# Reading the interface of a minibinder and a winged helix protein

An aspartate on one of the target's helices sits at the centre of this site, with more acidic residues around it and a glycine-rich loop to one side. The target is an ArnR1-like winged helix-turn-helix domain-containing protein from a marine sediment metagenome.

Target sequence: MAITDFIREAPPISVDAEDAFVDIFRNKQSITKTDLTRAFIDSTGGGAPIRELDEVVHELIEAGLLRSRSAGSETLYTLTPQGVKLHSLLDS

Starting binder, 81 residues: MSEEERRAREDIREFYRELRGLLREAERSKDIDRIIQRVRDLFELFMASASNPRKASVYTRKFDRFENRLRRLKEARERAA

Structure prediction before any mutation:
Amino acid sequence: MAITDFIREAPPISVDAEDAFVDIFRNKQSITKTDLTRAFIDSTGGGAPIRELDEVVHELIEAGLLRSRSAGSETLYTLTPQGVKLHSLLDS
Amino acid sequence: MSEEERRAREDIREFYRELRGLLREAERSKDIDRIIQRVRDLFELFMASASNPRKASVYTRKFDRFENRLRRLKEARERAA
């Protein structure tokens, strides 16, 4: 499948969400909320407020790229199969 | 956090904010090629003062990603025209 075919429809997420998505999940498919927050700060140099992280996560979940679940007192975020595929195509 | 780390974080923040500004401008612009050139100019400006290899790596990755997104935007508009 050509990358242009996969992204032919307008992406369902903002540029900010796409950028964070690629950076945060570069070496992992699951991440705790604590580590997600650190990765987001590292990716933006602290140039985006934490409330934007909530918006990014919301966009990724609504786009079907990310799924959340509770793991005790922590939230765990995991890439969906579509998320894994898109990430592979974007981080080529 | 060391002073070097603080300066690097601040420089990455500035670069990221400038990139975001250019992408928002692209949403309102008919001339995506001009915006792509400005993104490249910004990248070259920041790279000229980036003696730190880690900082240079971050600039390069973000430049590649943002330029690629702009090219996809340009292609989408050409198909719609």

That aspartate is Asp19, and the loop runs through Gly45, Gly46 and Gly47. The binder meets this surface with its helices 1 and 3. Each trial edits the template, meaning the best design so far, and is compared with it. All structures and binding effects here are a model's estimates, and none has been measured.

## The target's acidic face and its rim

Trial 1. With Arg65→Tyr in place, the binder is predicted to fall far short of the template. Arg65, on helix 3, lies against target Asp19 and Val22 and forms salt bridges with Asp19 and Asp23. The variant has no reliable placement, perhaps because a rigid, neutral ring suits this acidic spot poorly.

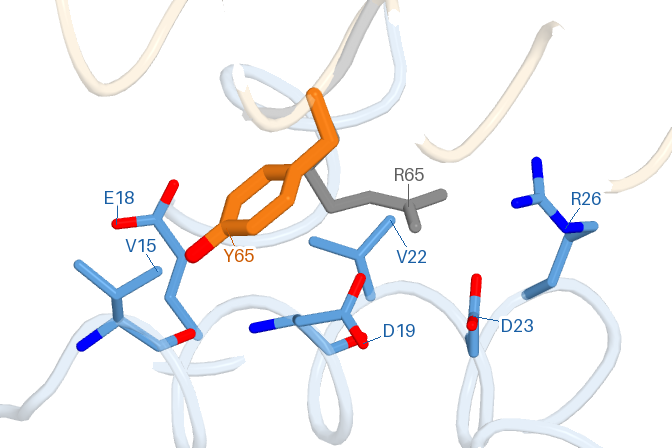
Arg65→Tyr overlaid on the template's pose near target Asp19, Val22 and Asp23, with the old side chain gray, the new one orange and target residues blue. In every panel, a dashed line is a polar contact in that particular model; the description keeps to bonds found in a majority of the models.

Trial 2. Asn68→Lys is predicted to leave binding about the same. Asn68, also on helix 3, has no lasting contact, and the longer lysine only grazes the target's final residue, Ser92. Binder Phe66 meanwhile loses touch with target Val15. The template keeps Asn68.

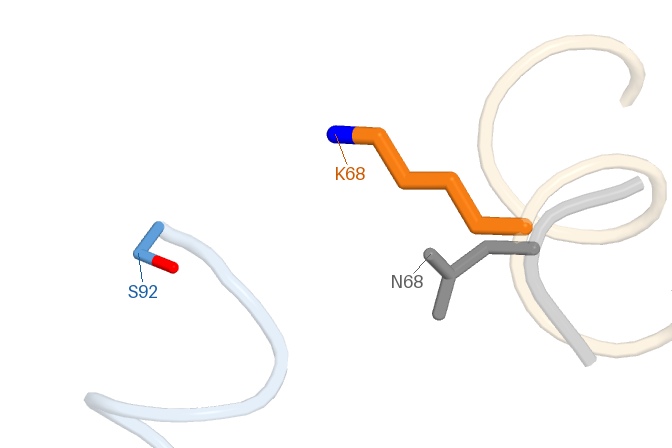
Asn68→Lys with target Ser92.

Trial 3. The edit is Lys62→Asn, and the modelled hold becomes much looser. From helix 3, Lys62 pairs with target Asp19 and Asp23 and hydrogen-bonds to Ser43, including its backbone. Asparagine is shorter and uncharged, which probably explains why the model finds no convincing pose.

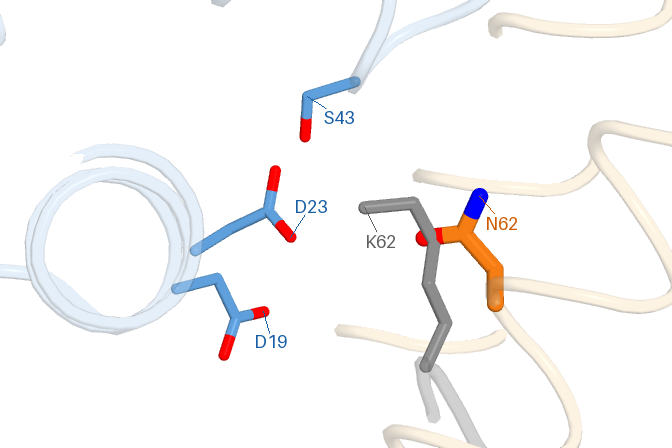
Lys62→Asn with target Asp19, Asp23 and Ser43.

Trial 4. Introducing Arg20→Trp sharply lowers the predicted affinity. Arg20, on helix 1, rests on target Asp16 and forms salt bridges with it and Glu52. A bulky indole cannot offer that charge pairing, and the variant's position on the target becomes uncertain.

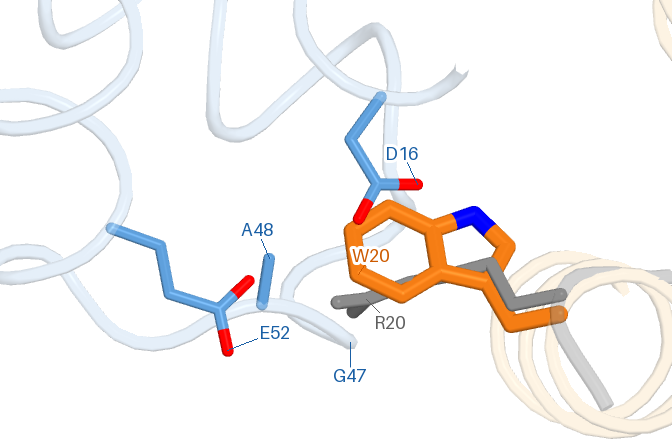
Arg20→Trp overlaid on the template's pose near target Asp16 and Glu52.

## The glycine-rich loop

Trial 5. Carrying Val58→Phe, the binder is predicted to outbind the template by a wide margin. Val58, on helix 3, makes no consistent contact, whereas phenylalanine reaches target Thr44 and Gly45. Glycine leaves the backbone exposed, so a flat ring plausibly finds a good surface here.

Elsewhere, binder Tyr16 gains packing on target Gly47, and binder Arg24 pairs with target Glu52, although binder Arg9 loses its packing on target Gly45. This variant becomes the template.

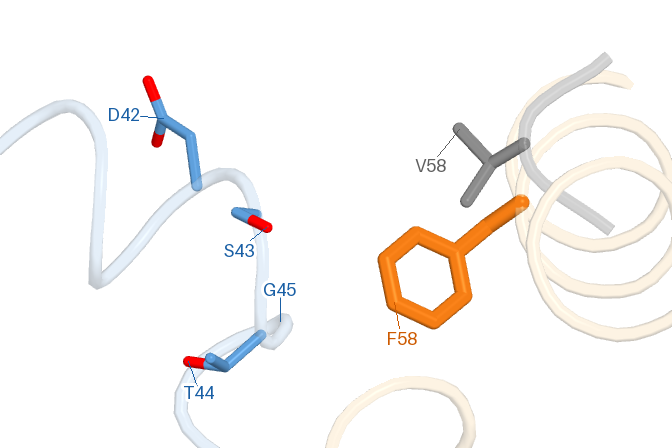
Val58→Phe with target Ser43, Thr44 and Gly45.

Trial 6. Arg13→Lys is predicted to weaken binding greatly. Arg13, on helix 1, lies along target Gly46 and Gly47, while lysine keeps no stable contact and the binder shifts. Since the charge is unchanged, the loop may favor arginine's reach and flat guanidinium group.

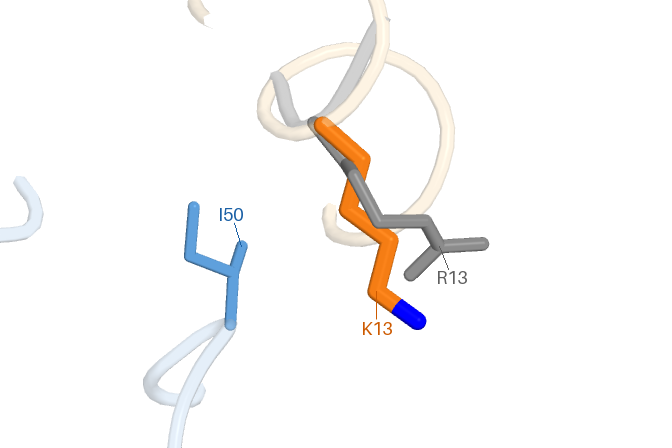
Arg13→Lys near target Ile50, with the template overlaid on the new pose.

## The surface around target Asp19 and Val15

Trial 7. With the edit Arg65→Ile, the computed hold is far looser. Isoleucine packs against target Val22, Asp23 and Arg26, but the salt bridges to Asp19 and Asp23 are gone. The binder moves, and its Arg69 loses a hydrogen bond to the backbone of target Ile13. In this template, the new packing apparently cannot make up for the losses.

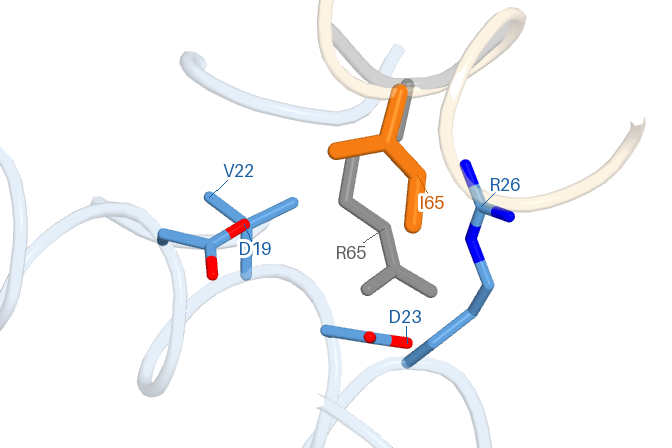
Arg65→Ile with target Asp19, Val22, Asp23 and Arg26, the template overlaid on the new pose.

Trial 8. Introducing Lys62→Arg causes a large drop in expected affinity, and no dependable pose emerges. Arginine keeps the positive charge, but its broad tip may not fit where lysine's compact amine joins target Asp19, Asp23 and Ser43. Taken with the asparagine result, this suggests that shape matters here as well as charge.

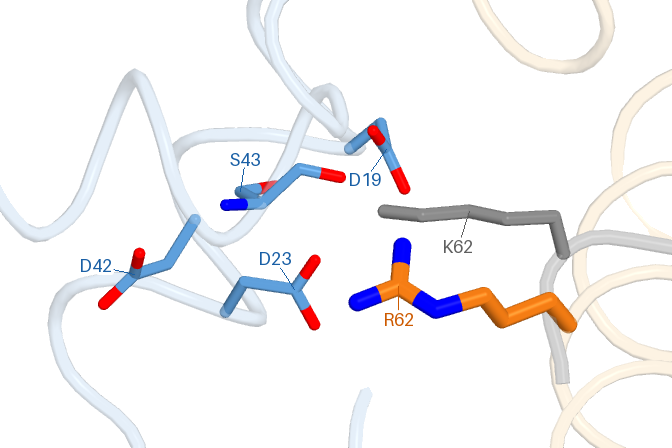
Lys62→Arg overlaid on the template's pose near target Asp19, Asp23 and Ser43.

Trial 9. With Tyr16→Gln in place, the binder appears in the model to underperform the template badly. Tyr16, on helix 1, packs against target Thr44 and Gly47 and hydrogen-bonds to Asp19. Glutamine can also form hydrogen bonds, so the missing ring is the likelier reason that the variant fails to settle.

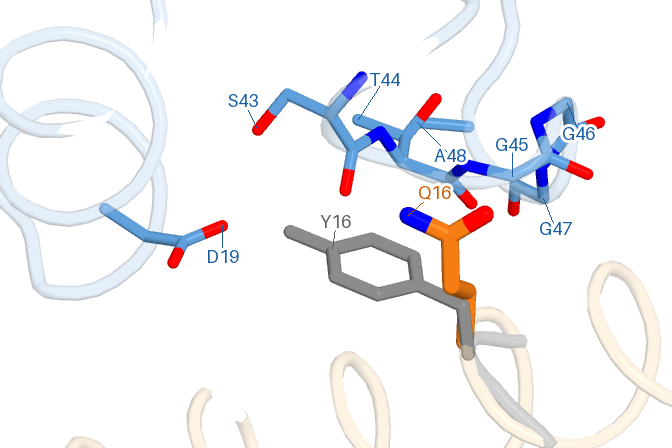
Tyr16→Gln overlaid on the template's pose near target Asp19, Thr44 and Gly47.

Trial 10. Glu27→Asp is predicted to weaken binding severely. Glu27, on helix 1, only brushes target Ser14 and Val15. Aspartate loses that touch, and the pose changes. Such faint contacts do not explain so large an effect.

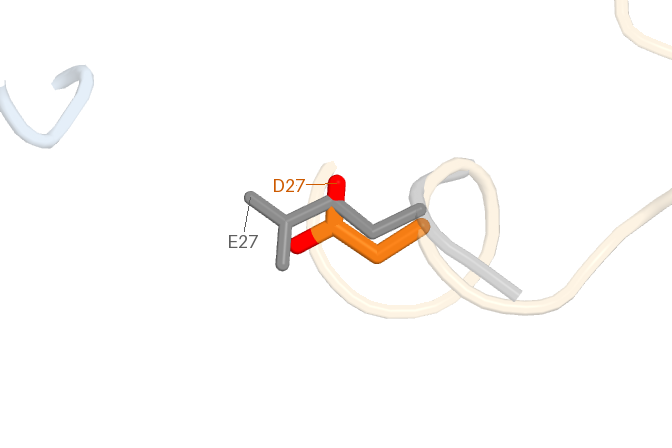
Glu27→Asp with the template overlaid on the new pose and no target residue close enough to draw.

Trial 11. The edit is Phe66→Val, and the predicted grip is much looser. Phe66, on helix 3, covers target Val15 and Asp19. The smaller valine probably leaves a gap over this partly hydrophobic surface, and the model cannot place the variant with confidence.

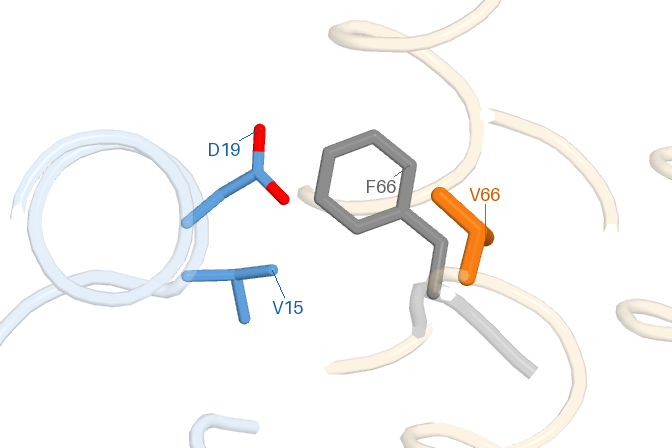
Phe66→Val with target Val15 and Asp19.

## Helix 3 and the target's two ends

Trial 12. Introducing Glu27→Leu, Arg65→Ile and Asn68→Lys together greatly reduces the computed affinity. Leu27 packs on target Met1 and Phe6, away from the Ser14 and Val15 that glutamate brushed. Ile65 trades arginine's salt bridges for packing on target Val22, Asp23 and Arg26. Lys68 pairs with target Asp91 but also approaches the positive Arg26.

These contacts come with a shifted pose, in which binder Arg13 leaves target Gly46 and binder Arg20 loses target Glu52. New contacts need not mean a better interface, and no single edit can be blamed.

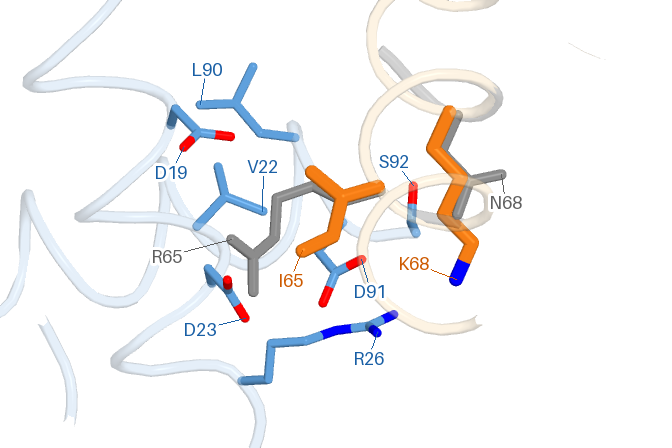
Arg65→Ile and Asn68→Lys with target Val22, Asp23, Arg26 and Asp91, the template overlaid on the new pose.

Trial 13. With Arg65→Ile, Asn68→Lys and Glu75→Ala in place, the binder is predicted to outbind the template. The pose holds, Ile65 packs on target Val22 and Asp23, and Lys68 hydrogen-bonds to the backbone of target Ser92. Position 75, on helix 3, has no lasting contact before or after. Binder Arg13 loses its packing on target Gly46, as does binder Tyr16 on target Gly47.

Alone, Ile65 fared far worse and Lys68 made little difference, while Ala75 is untested by itself. The contacts do not fully explain the gain, so credit belongs to the combination. All three edits enter the template.

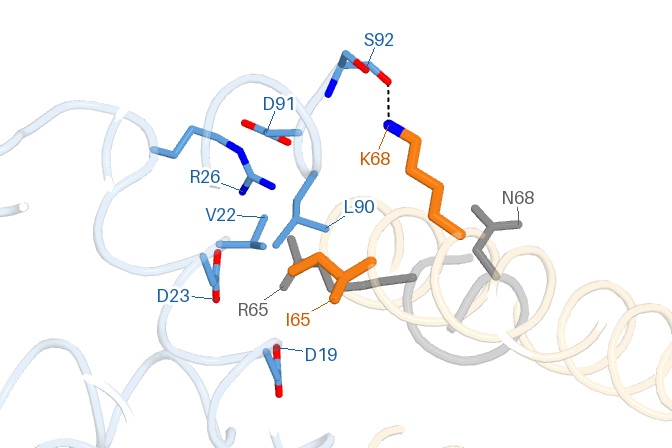
Arg65→Ile and Asn68→Lys with target Val22, Asp23, Arg26 and Ser92.

Trial 14. Arg72→Glu is predicted to weaken binding drastically. Arg72, on helix 3, forms a salt bridge with target Glu18. Reversing its charge would put one carboxylate near another, a likely reason that no credible pose is found.

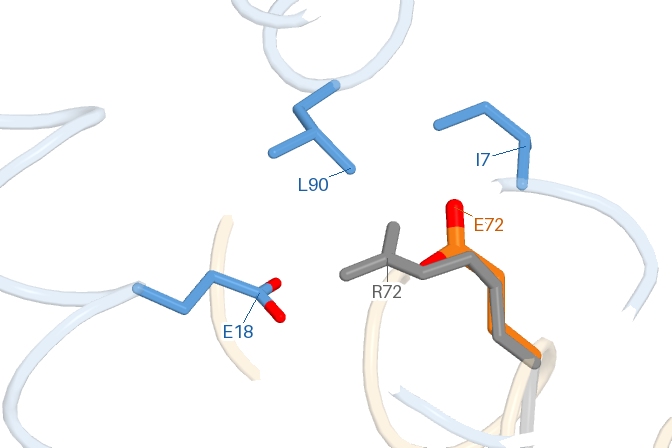
Arg72→Glu overlaid on the template's pose near target Ile7, Glu18 and Leu90.

Trial 15. The edits are Phe58→Met, Phe66→Val and Arg69→Lys, and the modelled hold is far looser, with no trustworthy placement. They remove the ring lying on target Ser43, Thr44 and Gly45, the ring on Val15 and Asp19, and the arginine linking Glu18 with the Ile13 backbone. Val66 was already damaging alone, so this says little about Met58 or Lys69.

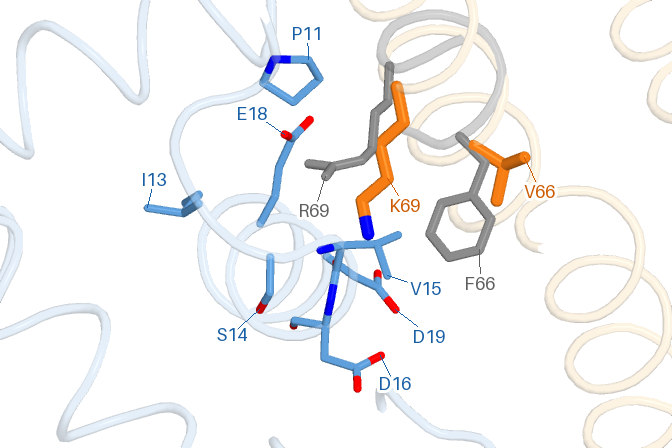
Phe66→Val and Arg69→Lys overlaid on the template's pose near target Ile13, Val15, Glu18 and Asp19.

Trial 16. Introducing Arg61→His cuts the predicted affinity steeply. In this template Arg61, on helix 3, forms a salt bridge with target Asp23, despite lying near the like-charged Arg26. The shorter, mostly neutral histidine offers Asp23 only a hydrogen bond. The binder shifts, gaining contact with the target's glycine loop while its Ile65 leaves target Val22. The salt bridge seems to outweigh the nearby repulsion.

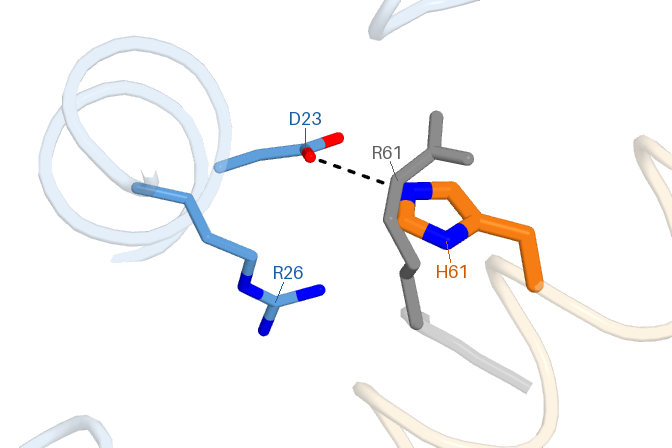
Arg61→His with target Asp23 and Arg26.

## The edges of the interface

Trial 17. With Arg17→Ile in place, the binder is expected to outperform the template. Arg17, on helix 1, has no regular partner, whereas isoleucine packs on target Gly47. Binder Arg13 and Tyr16 regain their packing on target Gly46 and Gly47, and binder Arg24 pairs with target Asp16, though Tyr16 loses its hydrogen bond to target Asp19. A compact nonpolar side chain may help seat helix 1 against the loop. Ile17 joins the template.

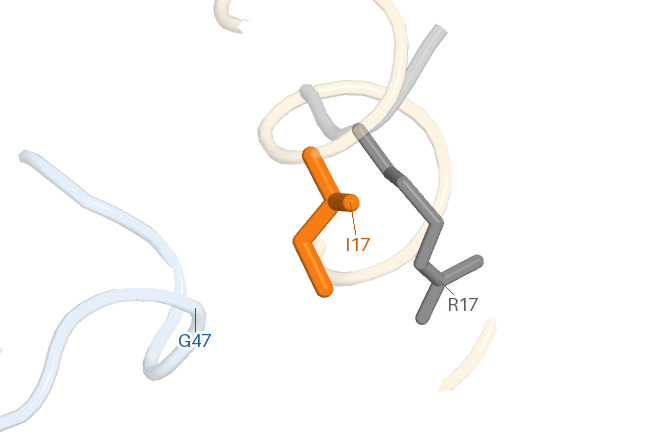
Arg17→Ile with target Gly47.

Trial 18. Glu3→Pro is predicted to leave binding essentially unchanged. Neither residue keeps contact with the target. Proline often disrupts helices but is commonly tolerated in a first turn, as here at the start of helix 1. The template keeps Glu3.

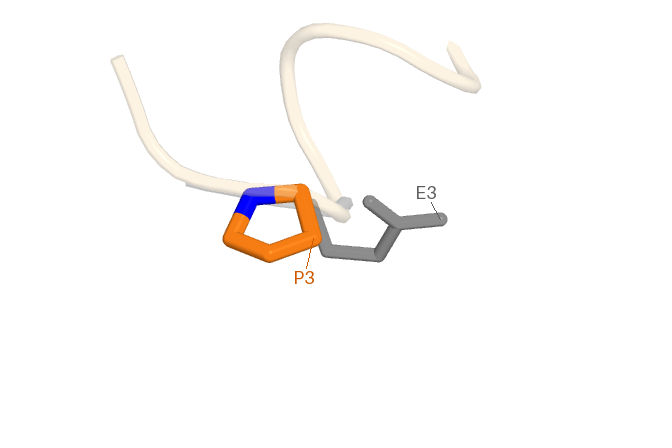
Glu3→Pro, with no target residue close enough to draw.

Trial 19. The edit is Arg72→Glu, now in the template carrying Ile17, and the computed hold is much looser. Here Arg72 packs on target Ile7 as well as pairing with Glu18. Again the variant has no reliable pose, consistent with repulsion between the glutamates.

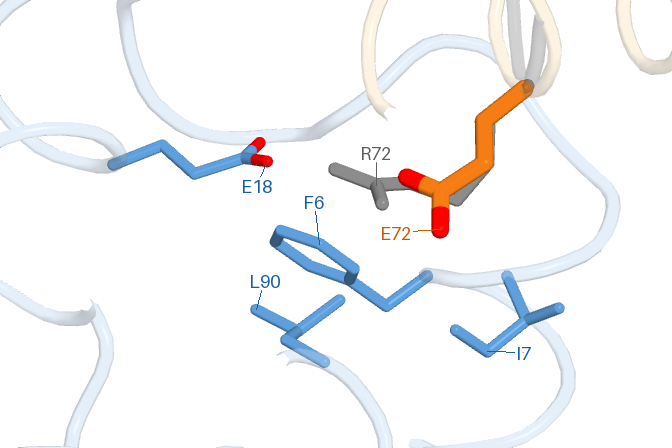
Arg72→Glu overlaid on the template's pose near target Phe6, Ile7 and Glu18.

## The whole interface

The best design is the one from trial 17, carrying Arg17→Ile, Val58→Phe, Arg65→Ile, Asn68→Lys and Glu75→Ala. It is predicted to bind far better than the starting binder, and its interface is modelled with confidence.

Final binder: MSEEERRAREDIREFYIELRGLLREAERSKDIDRIIQRVRDLFELFMASASNPRKASFYTRKFDIFEKRLRRLKAARERAA

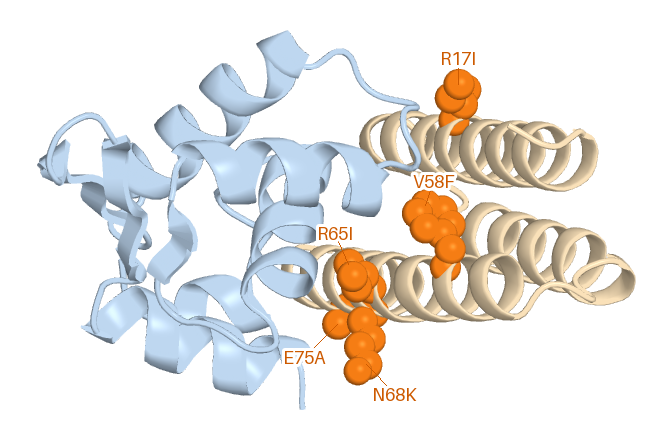
The final complex, with the target pale blue, the binder pale orange and side chains that differ from the start as orange spheres.

Against this target's acidic residues, the predictions favor well-placed positive charges. Binder Lys62 meets target Asp19, Asp23 and Ser43, while the binder's Arg20, Arg61 and Arg72 meet target Asp16 and Glu52, Asp23, and Glu18, respectively. Binder Arg69 also engages Glu18, though it is never edited alone.

On the target's glycine loop, they favor flat or nonpolar surfaces, supplied by binder Arg13, Tyr16, Ile17 and Phe58. Over target Val15, they favor the large ring of binder Phe66. Binder Ile65 is favored only in the company of Lys68 and Ala75.

The predictions argue against shrinking the rings at binder positions 16 and 66, putting aromatics at 20 or 65, reversing the charge at 72, or shortening Glu27. They also warn against treating lysine and arginine as interchangeable, since position 13 prefers arginine and position 62 prefers lysine.